User: The target is pyrophosphatase: MSEIEDGVAAVSDIYARRFEIERDSGWYLAKLTEELGELTAADLKCAGKGRPNGKSAENLKRALADEAADLFAHLLLFCRDREIDLQEAVRDKWLSYLSAAEQAD

The starting nanobody, numbered sequentially along its chain, is: QVQLVESGGGMVQPGGSLRLSCAASGFTFKKFDMSWVRRAPGKGPEWVSTIGQGGYSIVYADSVKGRFTISRDNAKNTLYLQMNSLKPEDTALYYCAAMKLSYGEEHWGQGTQVTVSS

Advisor: All structures and outcomes here are computed predictions, and none has been measured in the laboratory.

User: The first variant combines Met99→Leu and Tyr103→Arg in the binder's CDR3. Met99 rests against the target's Tyr15, Arg18 and Phe19, while Tyr103 has no consistent partner. How does it fare?

Advisor: It ranks worse, so the starting sequence remains the working design. No reliable binding arrangement emerges. Leucine may fit the aromatic patch less well than methionine, but the two replacements cannot be judged separately.

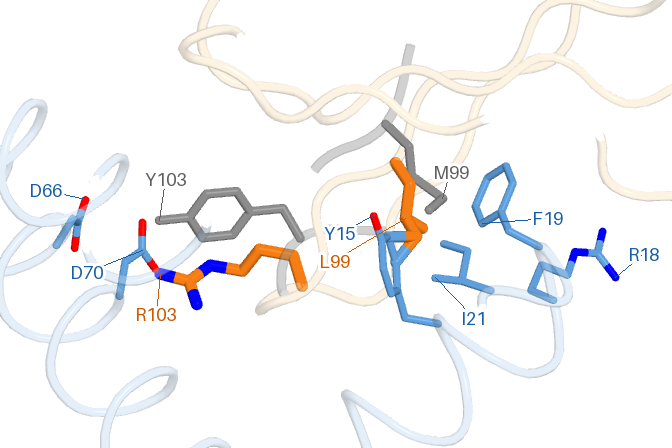
Met99→Leu and Tyr103→Arg are shown with old side chains in gray, new ones in orange, and target residues, including Tyr15, Arg18 and Phe19, in blue. Only one of the repeated predictions is pictured each time, with dashes for its possible hydrogen bonds; the description keeps to bonds found in a majority of the models.

User: What about Met99→Ile alone, where the methionine meets target Tyr15, Arg18 and Phe19?

Advisor: This is also a predicted loss, and Met99 stays. The binder's placement is uncertain, but a plausible reading is that this helical surface suits a long, flexible side chain better than a shorter, branched one.

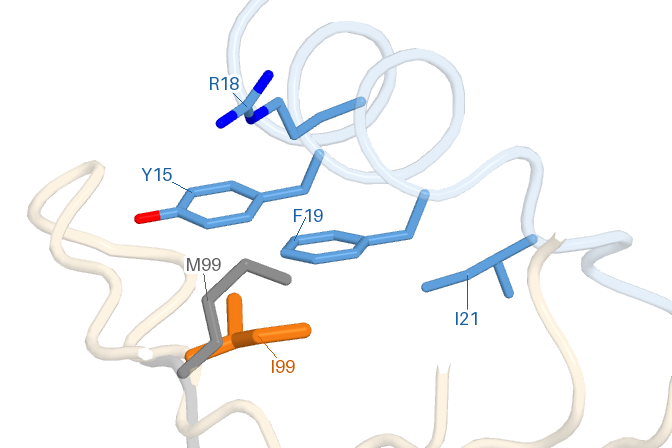
Met99→Ile appears with the target's Tyr15, Arg18, Phe19 and Ile21.

User: In CDR2, Gln53 hydrogen-bonds to the target's Glu35 and lies against its Glu38. What does Gln53→Ile do?

Advisor: It ranks better and enters the working design. Ile53 gives up the bond to Glu35, but contacts the target's Glu34 and Glu38 and forms a backbone hydrogen bond to Glu34. Glutamates have nonpolar stems, which may explain how a hydrophobic residue suits an acidic patch.

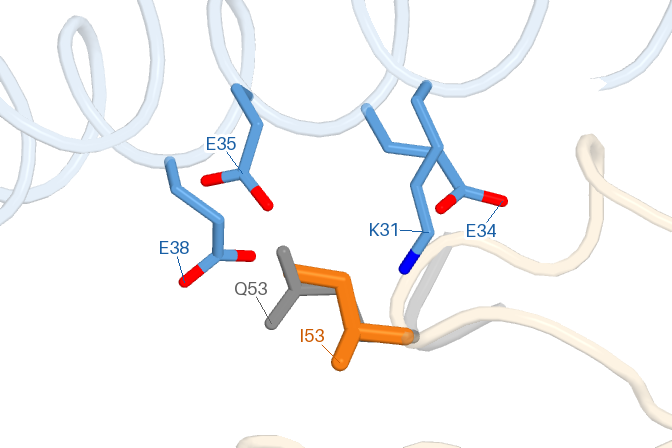
Gln53→Ile is shown with the target's Lys31, Glu34, Glu35 and Glu38.

User: Val59 in CDR2 sits against the target's Trp27. How does Val59→Asn compare?

Advisor: The predicted loss is large, and valine is kept. The complex cannot be modelled with confidence. A polar amide is probably a poor substitute for a small hydrophobic group on the tryptophan ring.

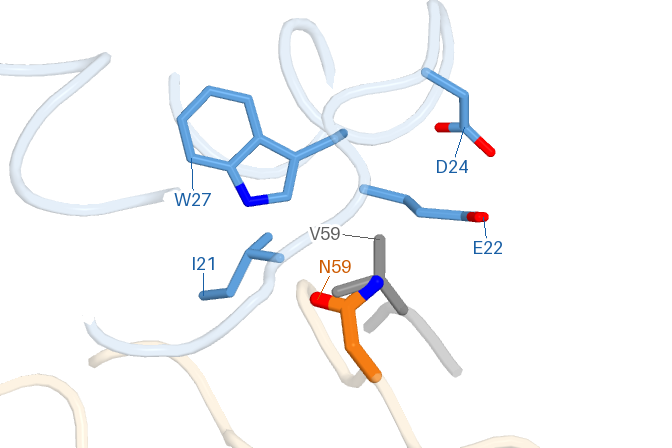
Val59→Asn appears with the target's Ile21, Glu22, Asp24 and Trp27.

User: Glu106 in CDR3 forms a salt bridge with the target's Arg18. What happens with Glu106→Trp?

Advisor: That variant ranks worse and is set aside. Tryptophan lies against Arg18, but this contact apparently does not make up for the missing charge pair.

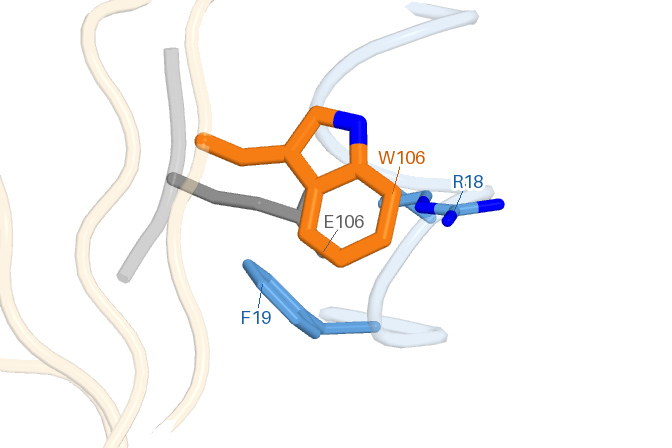
Glu106→Trp is shown with the target's Arg18 and Phe19.

User: And Glu106→Gln, at the same salt bridge?

Advisor: It is predicted to be damaging, so Glu106 remains. Glutamine only grazes the target's Arg18 and Phe19. Because it keeps nearly the shape of glutamate, the result suggests that the negative charge is what counts.

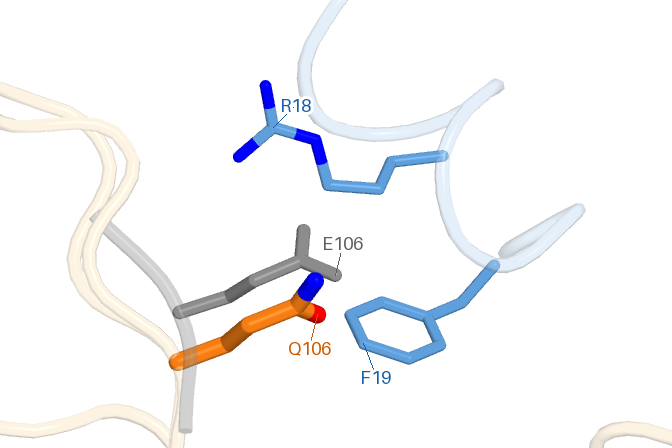
Glu106→Gln appears with the target's Arg18 and Phe19.

User: Back at the binder's contact with target Trp27, what does Val59→Phe give?

Advisor: It ranks far worse, with no dependable placement, and Val59 stays. Taken with the asparagine result, this suggests that the site needs a side chain that is both nonpolar and compact.

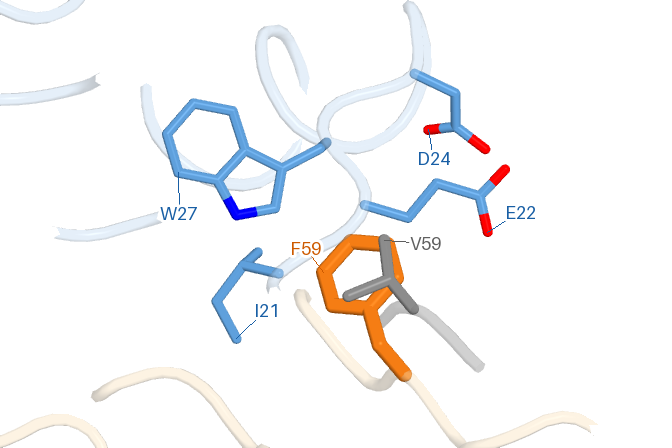
Val59→Phe is shown with the target's Ile21, Glu22, Asp24 and Trp27.

User: Ser57 in CDR2 nestles against the target's Ala30 and Lys31, and hydrogen-bonds to its Glu34 through both backbone and side chain. How does Ser57→Met do?

Advisor: A large predicted loss leaves serine in place. The new contacts are uncertain, but methionine has no hydroxyl to offer Glu34 and is probably too long for a position so near the helix.

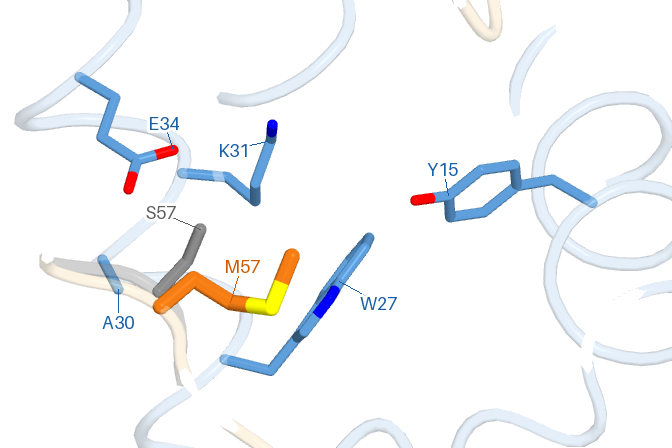
Ser57→Met appears with target residues including Ala30, Lys31 and Glu34.

User: The binder's neighboring Tyr56 leans on the target's Thr33 and Glu34, with a backbone hydrogen bond to the latter. What about Tyr56→Met?

Advisor: This is predicted to be advantageous, and Met56 is carried forward. It makes the same contacts, so the aromatic ring seems dispensable. Elsewhere, the binder's Asp33 no longer sits close to the like-charged target Glu34. That may ease repulsion, though the contacts at position 56 do not themselves explain the gain.

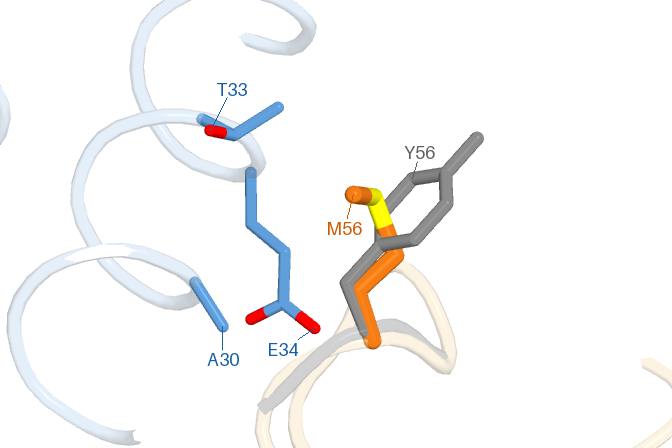
Tyr56→Met is shown with the target's Ala30, Thr33 and Glu34.

User: Gly52 in CDR2 just brushes the target's Lys31 and Glu34. What follows from Gly52→Tyr?

Advisor: The variant ranks far worse, and glycine is retained. No trustworthy complex is predicted. Glycine's light contact need not mean there is space to fill, and a ring here could force the loop away from the helix.

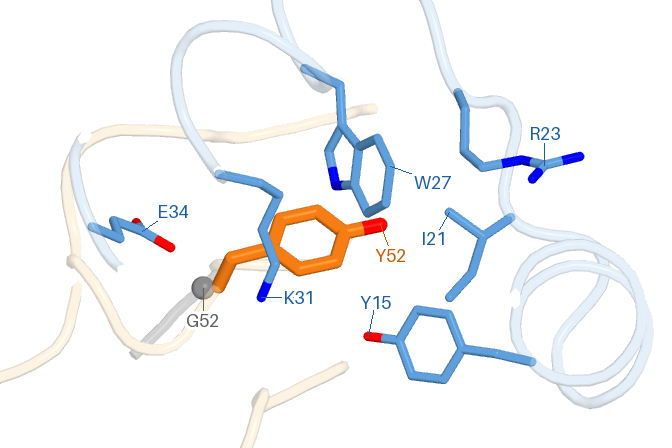
Gly52→Tyr is overlaid on the earlier design's pose, with target residues including Trp27, Lys31 and Glu34.

User: Asp33 in CDR1 touches and hydrogen-bonds to the target's Tyr15, and forms a salt bridge with the target's Lys31. How does Asp33→Gln fare?

Advisor: It is predicted to be severely damaging, so Asp33 stays. The binder has no reliable position on the target. Glutamine is neutral and longer, so it would forfeit the salt bridge and might misalign the hydrogen bond.

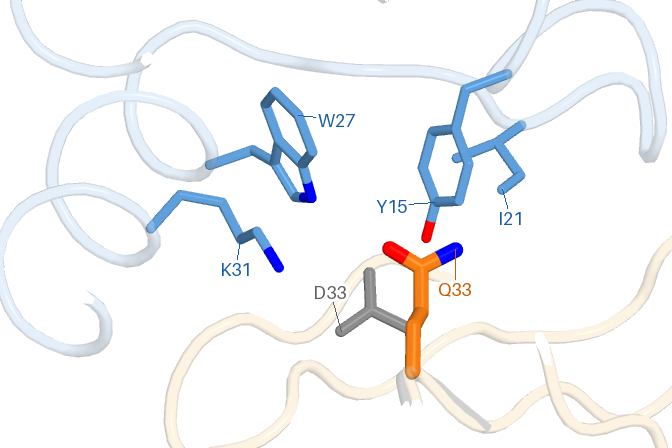
Asp33→Gln is overlaid on the earlier design's pose, with the target's Tyr15, Ile21, Trp27 and Lys31.

User: What does Gly52→His do, where the binder's glycine lightly meets target Lys31 and Glu34?

Advisor: It brings a large predicted loss and is dropped. As with tyrosine, the binder's position is unresolved. Both rings may crowd the interface, or the loop may depend on glycine's backbone freedom.

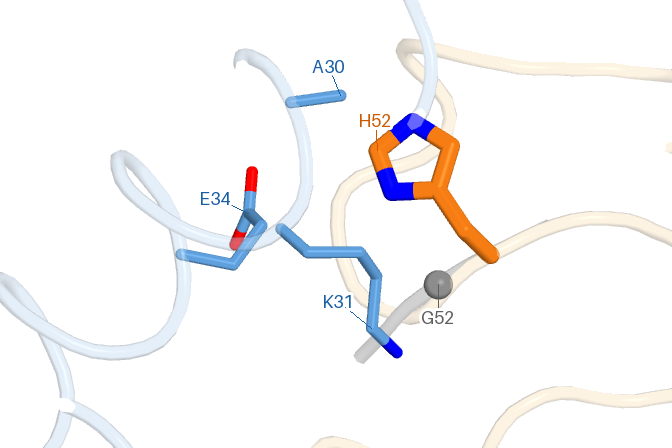
Gly52→His appears with the target's Ala30, Lys31 and Glu34.

User: In the working design, Leu101 of CDR3 rests on the target's Tyr15. What about Leu101→Glu?

Advisor: It ranks better, and the working design takes Glu101. The glutamate keeps the Tyr15 contact while adding a salt bridge to the target's Lys31 and a hydrogen bond to its His74. These appear to outweigh any repulsion from the nearby target Glu35.

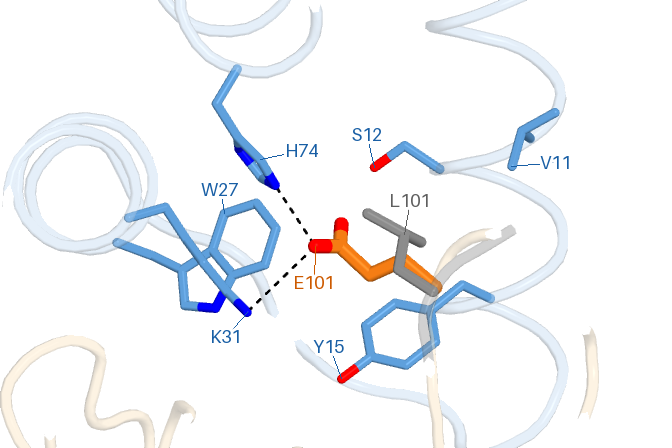
Leu101→Glu is shown with target residues including Tyr15, Lys31 and His74.

User: With that glutamate engaging target Tyr15, Lys31 and His74, how does Glu101→Val compare?

Advisor: The result is a predicted loss, so Glu101 is kept. Valine touches Tyr15 and His74 but makes neither polar link. Leucine and valine both trail glutamate, which suggests that nonpolar contact alone leaves this site underused.

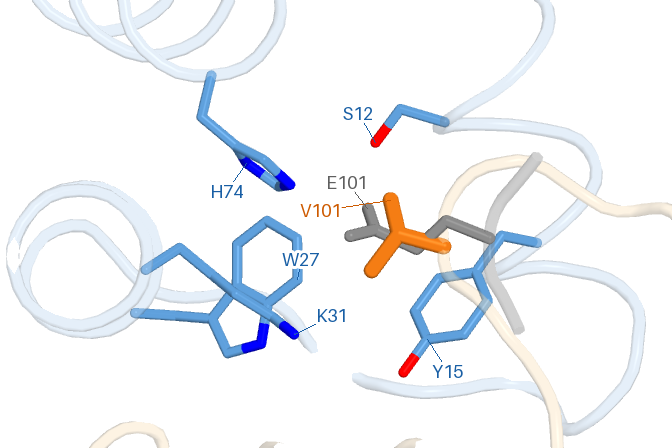
Glu101→Val appears with target residues including Tyr15, Lys31 and His74.

User: Gly54 in CDR2 makes a backbone hydrogen bond to the target's Glu34. What happens with Gly54→Leu?

Advisor: It is predicted to be tolerated, ranking about level with the working design, which keeps Gly54. Leucine preserves the bond and also lies against Glu34, without evident benefit. The useful interaction here probably belongs to the backbone.

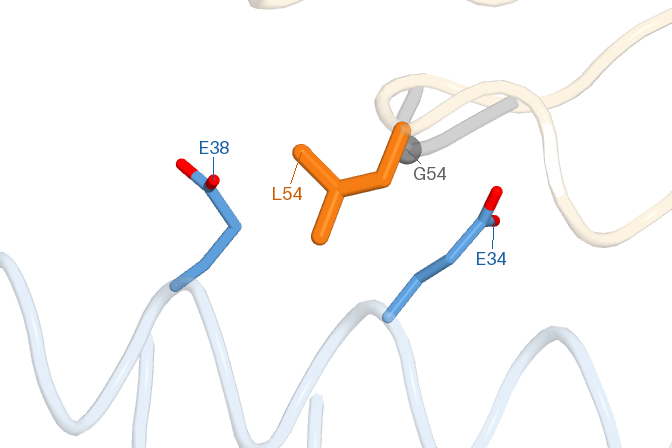
Gly54→Leu is shown with the target's Glu34 and Glu38.

User: The binder's Asp33 has its hydrogen bond to target Tyr15 and its salt bridge to target Lys31. What does Asp33→Asn give?

Advisor: It ranks far worse, and aspartate remains. The new contacts cannot be read with confidence. Asparagine is almost the same size as aspartate, so the missing negative charge is the likeliest cause, as it may be for glutamine too.

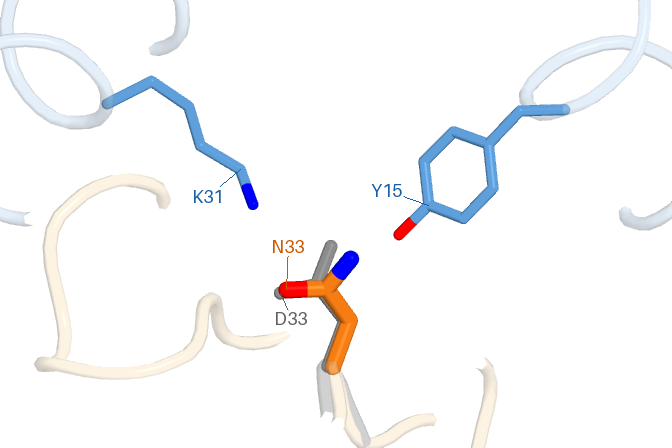
Asp33→Asn is overlaid on the earlier design's pose, with the target's Tyr15 and Lys31.

User: Another variant pairs Ile53→Met in CDR2 with Ser102→Thr in CDR3. Ile53 contacts the target's Glu34 and Glu38, while Ser102 skims its Val11. How does the pair do?

Advisor: Together they give a predicted gain, and both are carried forward. Met53 rests on Glu38 alone, and Thr102 still only skims Val11. The binder's Asp33 loses its close packing with target Tyr15 but keeps the hydrogen bond. These contacts do not explain the improvement, and neither replacement can be credited alone.

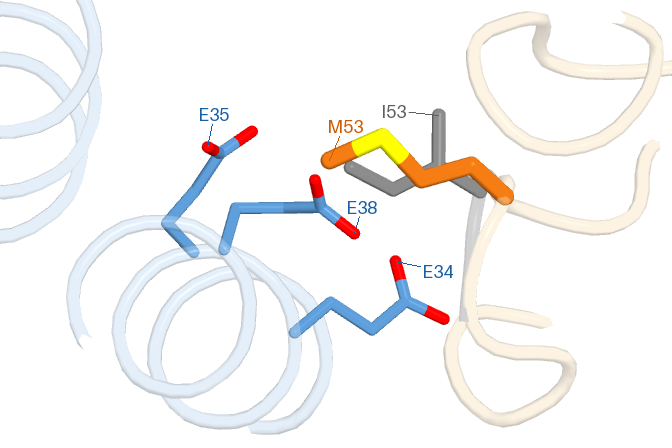
Ile53→Met appears with the target's Glu34, Glu35 and Glu38.

User: Glu105 in CDR3 has no consistent partner on the target. How does Glu105→Ala compare?

Advisor: It is predicted to be severely damaging, and Glu105 stays. The modelled complex becomes unreliable, and direct target contacts offer no explanation. The glutamate might help hold CDR3 in shape.

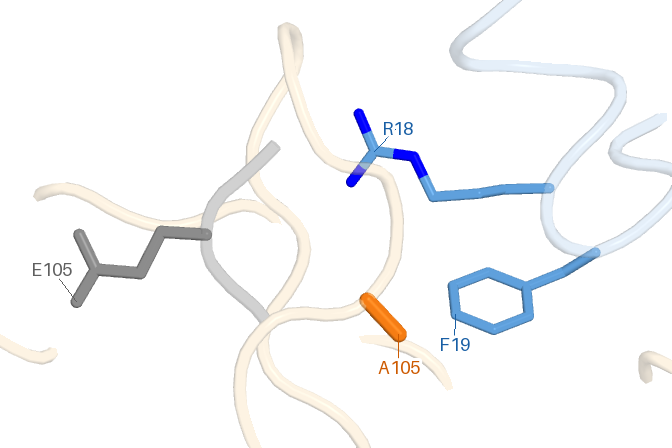
Glu105→Ala is overlaid on the earlier design's pose, with the target's Arg18 and Phe19.

User: Which design ranks best overall?

Advisor: It is the one carrying Gln53→Met, Tyr56→Met, Leu101→Glu and Ser102→Thr. It ranks far better than the start, and its interface is predicted with confidence. Its sequence is: QVQLVESGGGMVQPGGSLRLSCAASGFTFKKFDMSWVRRAPGKGPEWVSTIGMGGMSIVYADSVKGRFTISRDNAKNTLYLQMNSLKPEDTALYYCAAMKETYGEEHWGQGTQVTVSS

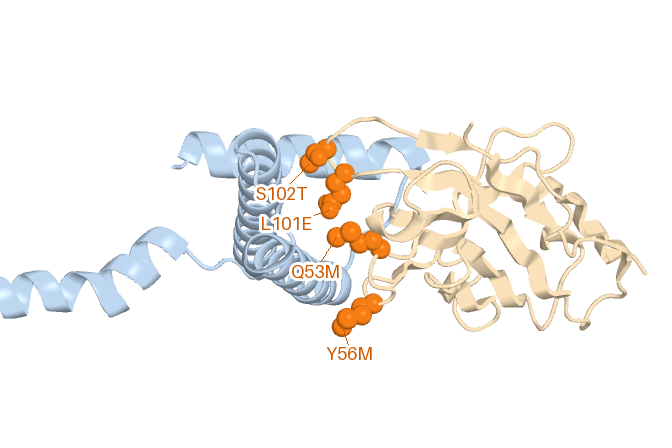
The whole final complex is shown with the target in pale blue, the binder in pale orange, and the side chains that differ from the start as orange spheres.

User: What does this target want from a binder?

Advisor: The predictions favor acidic side chains facing the target's basic ones: binder Asp33 and Glu101 at target Lys31, and binder Glu106 at target Arg18. Every neutral alternative at these positions ranks worse. The target's aromatic residues appear to suit nonpolar partners of particular shapes, with the binder's flexible Met99 on target Tyr15 and Phe19, and its compact Val59 on target Trp27.

Around target Glu34, the predictions favor a close-fitting CDR2 that offers backbone hydrogen bonds, with glycine at 52 and the small hydroxyl side chain of Ser57. Methionine suits binder position 56, and a nonpolar residue suits 53. The modelled interface also includes binder Lys31 paired with target Glu38 and Glu67, and binder Trp47, Thr50 and Trp108 along the target's stretch from Phe19 to Glu22, though no variant tests them.

The predictions argue against removing the charge at binder positions 33, 101 or 106, placing bulky residues at 52, 57 or 59, putting a polar amide at 59, or using a branched side chain at 99. They also favor keeping the binder's Glu105, even though it has no lasting contact with the target.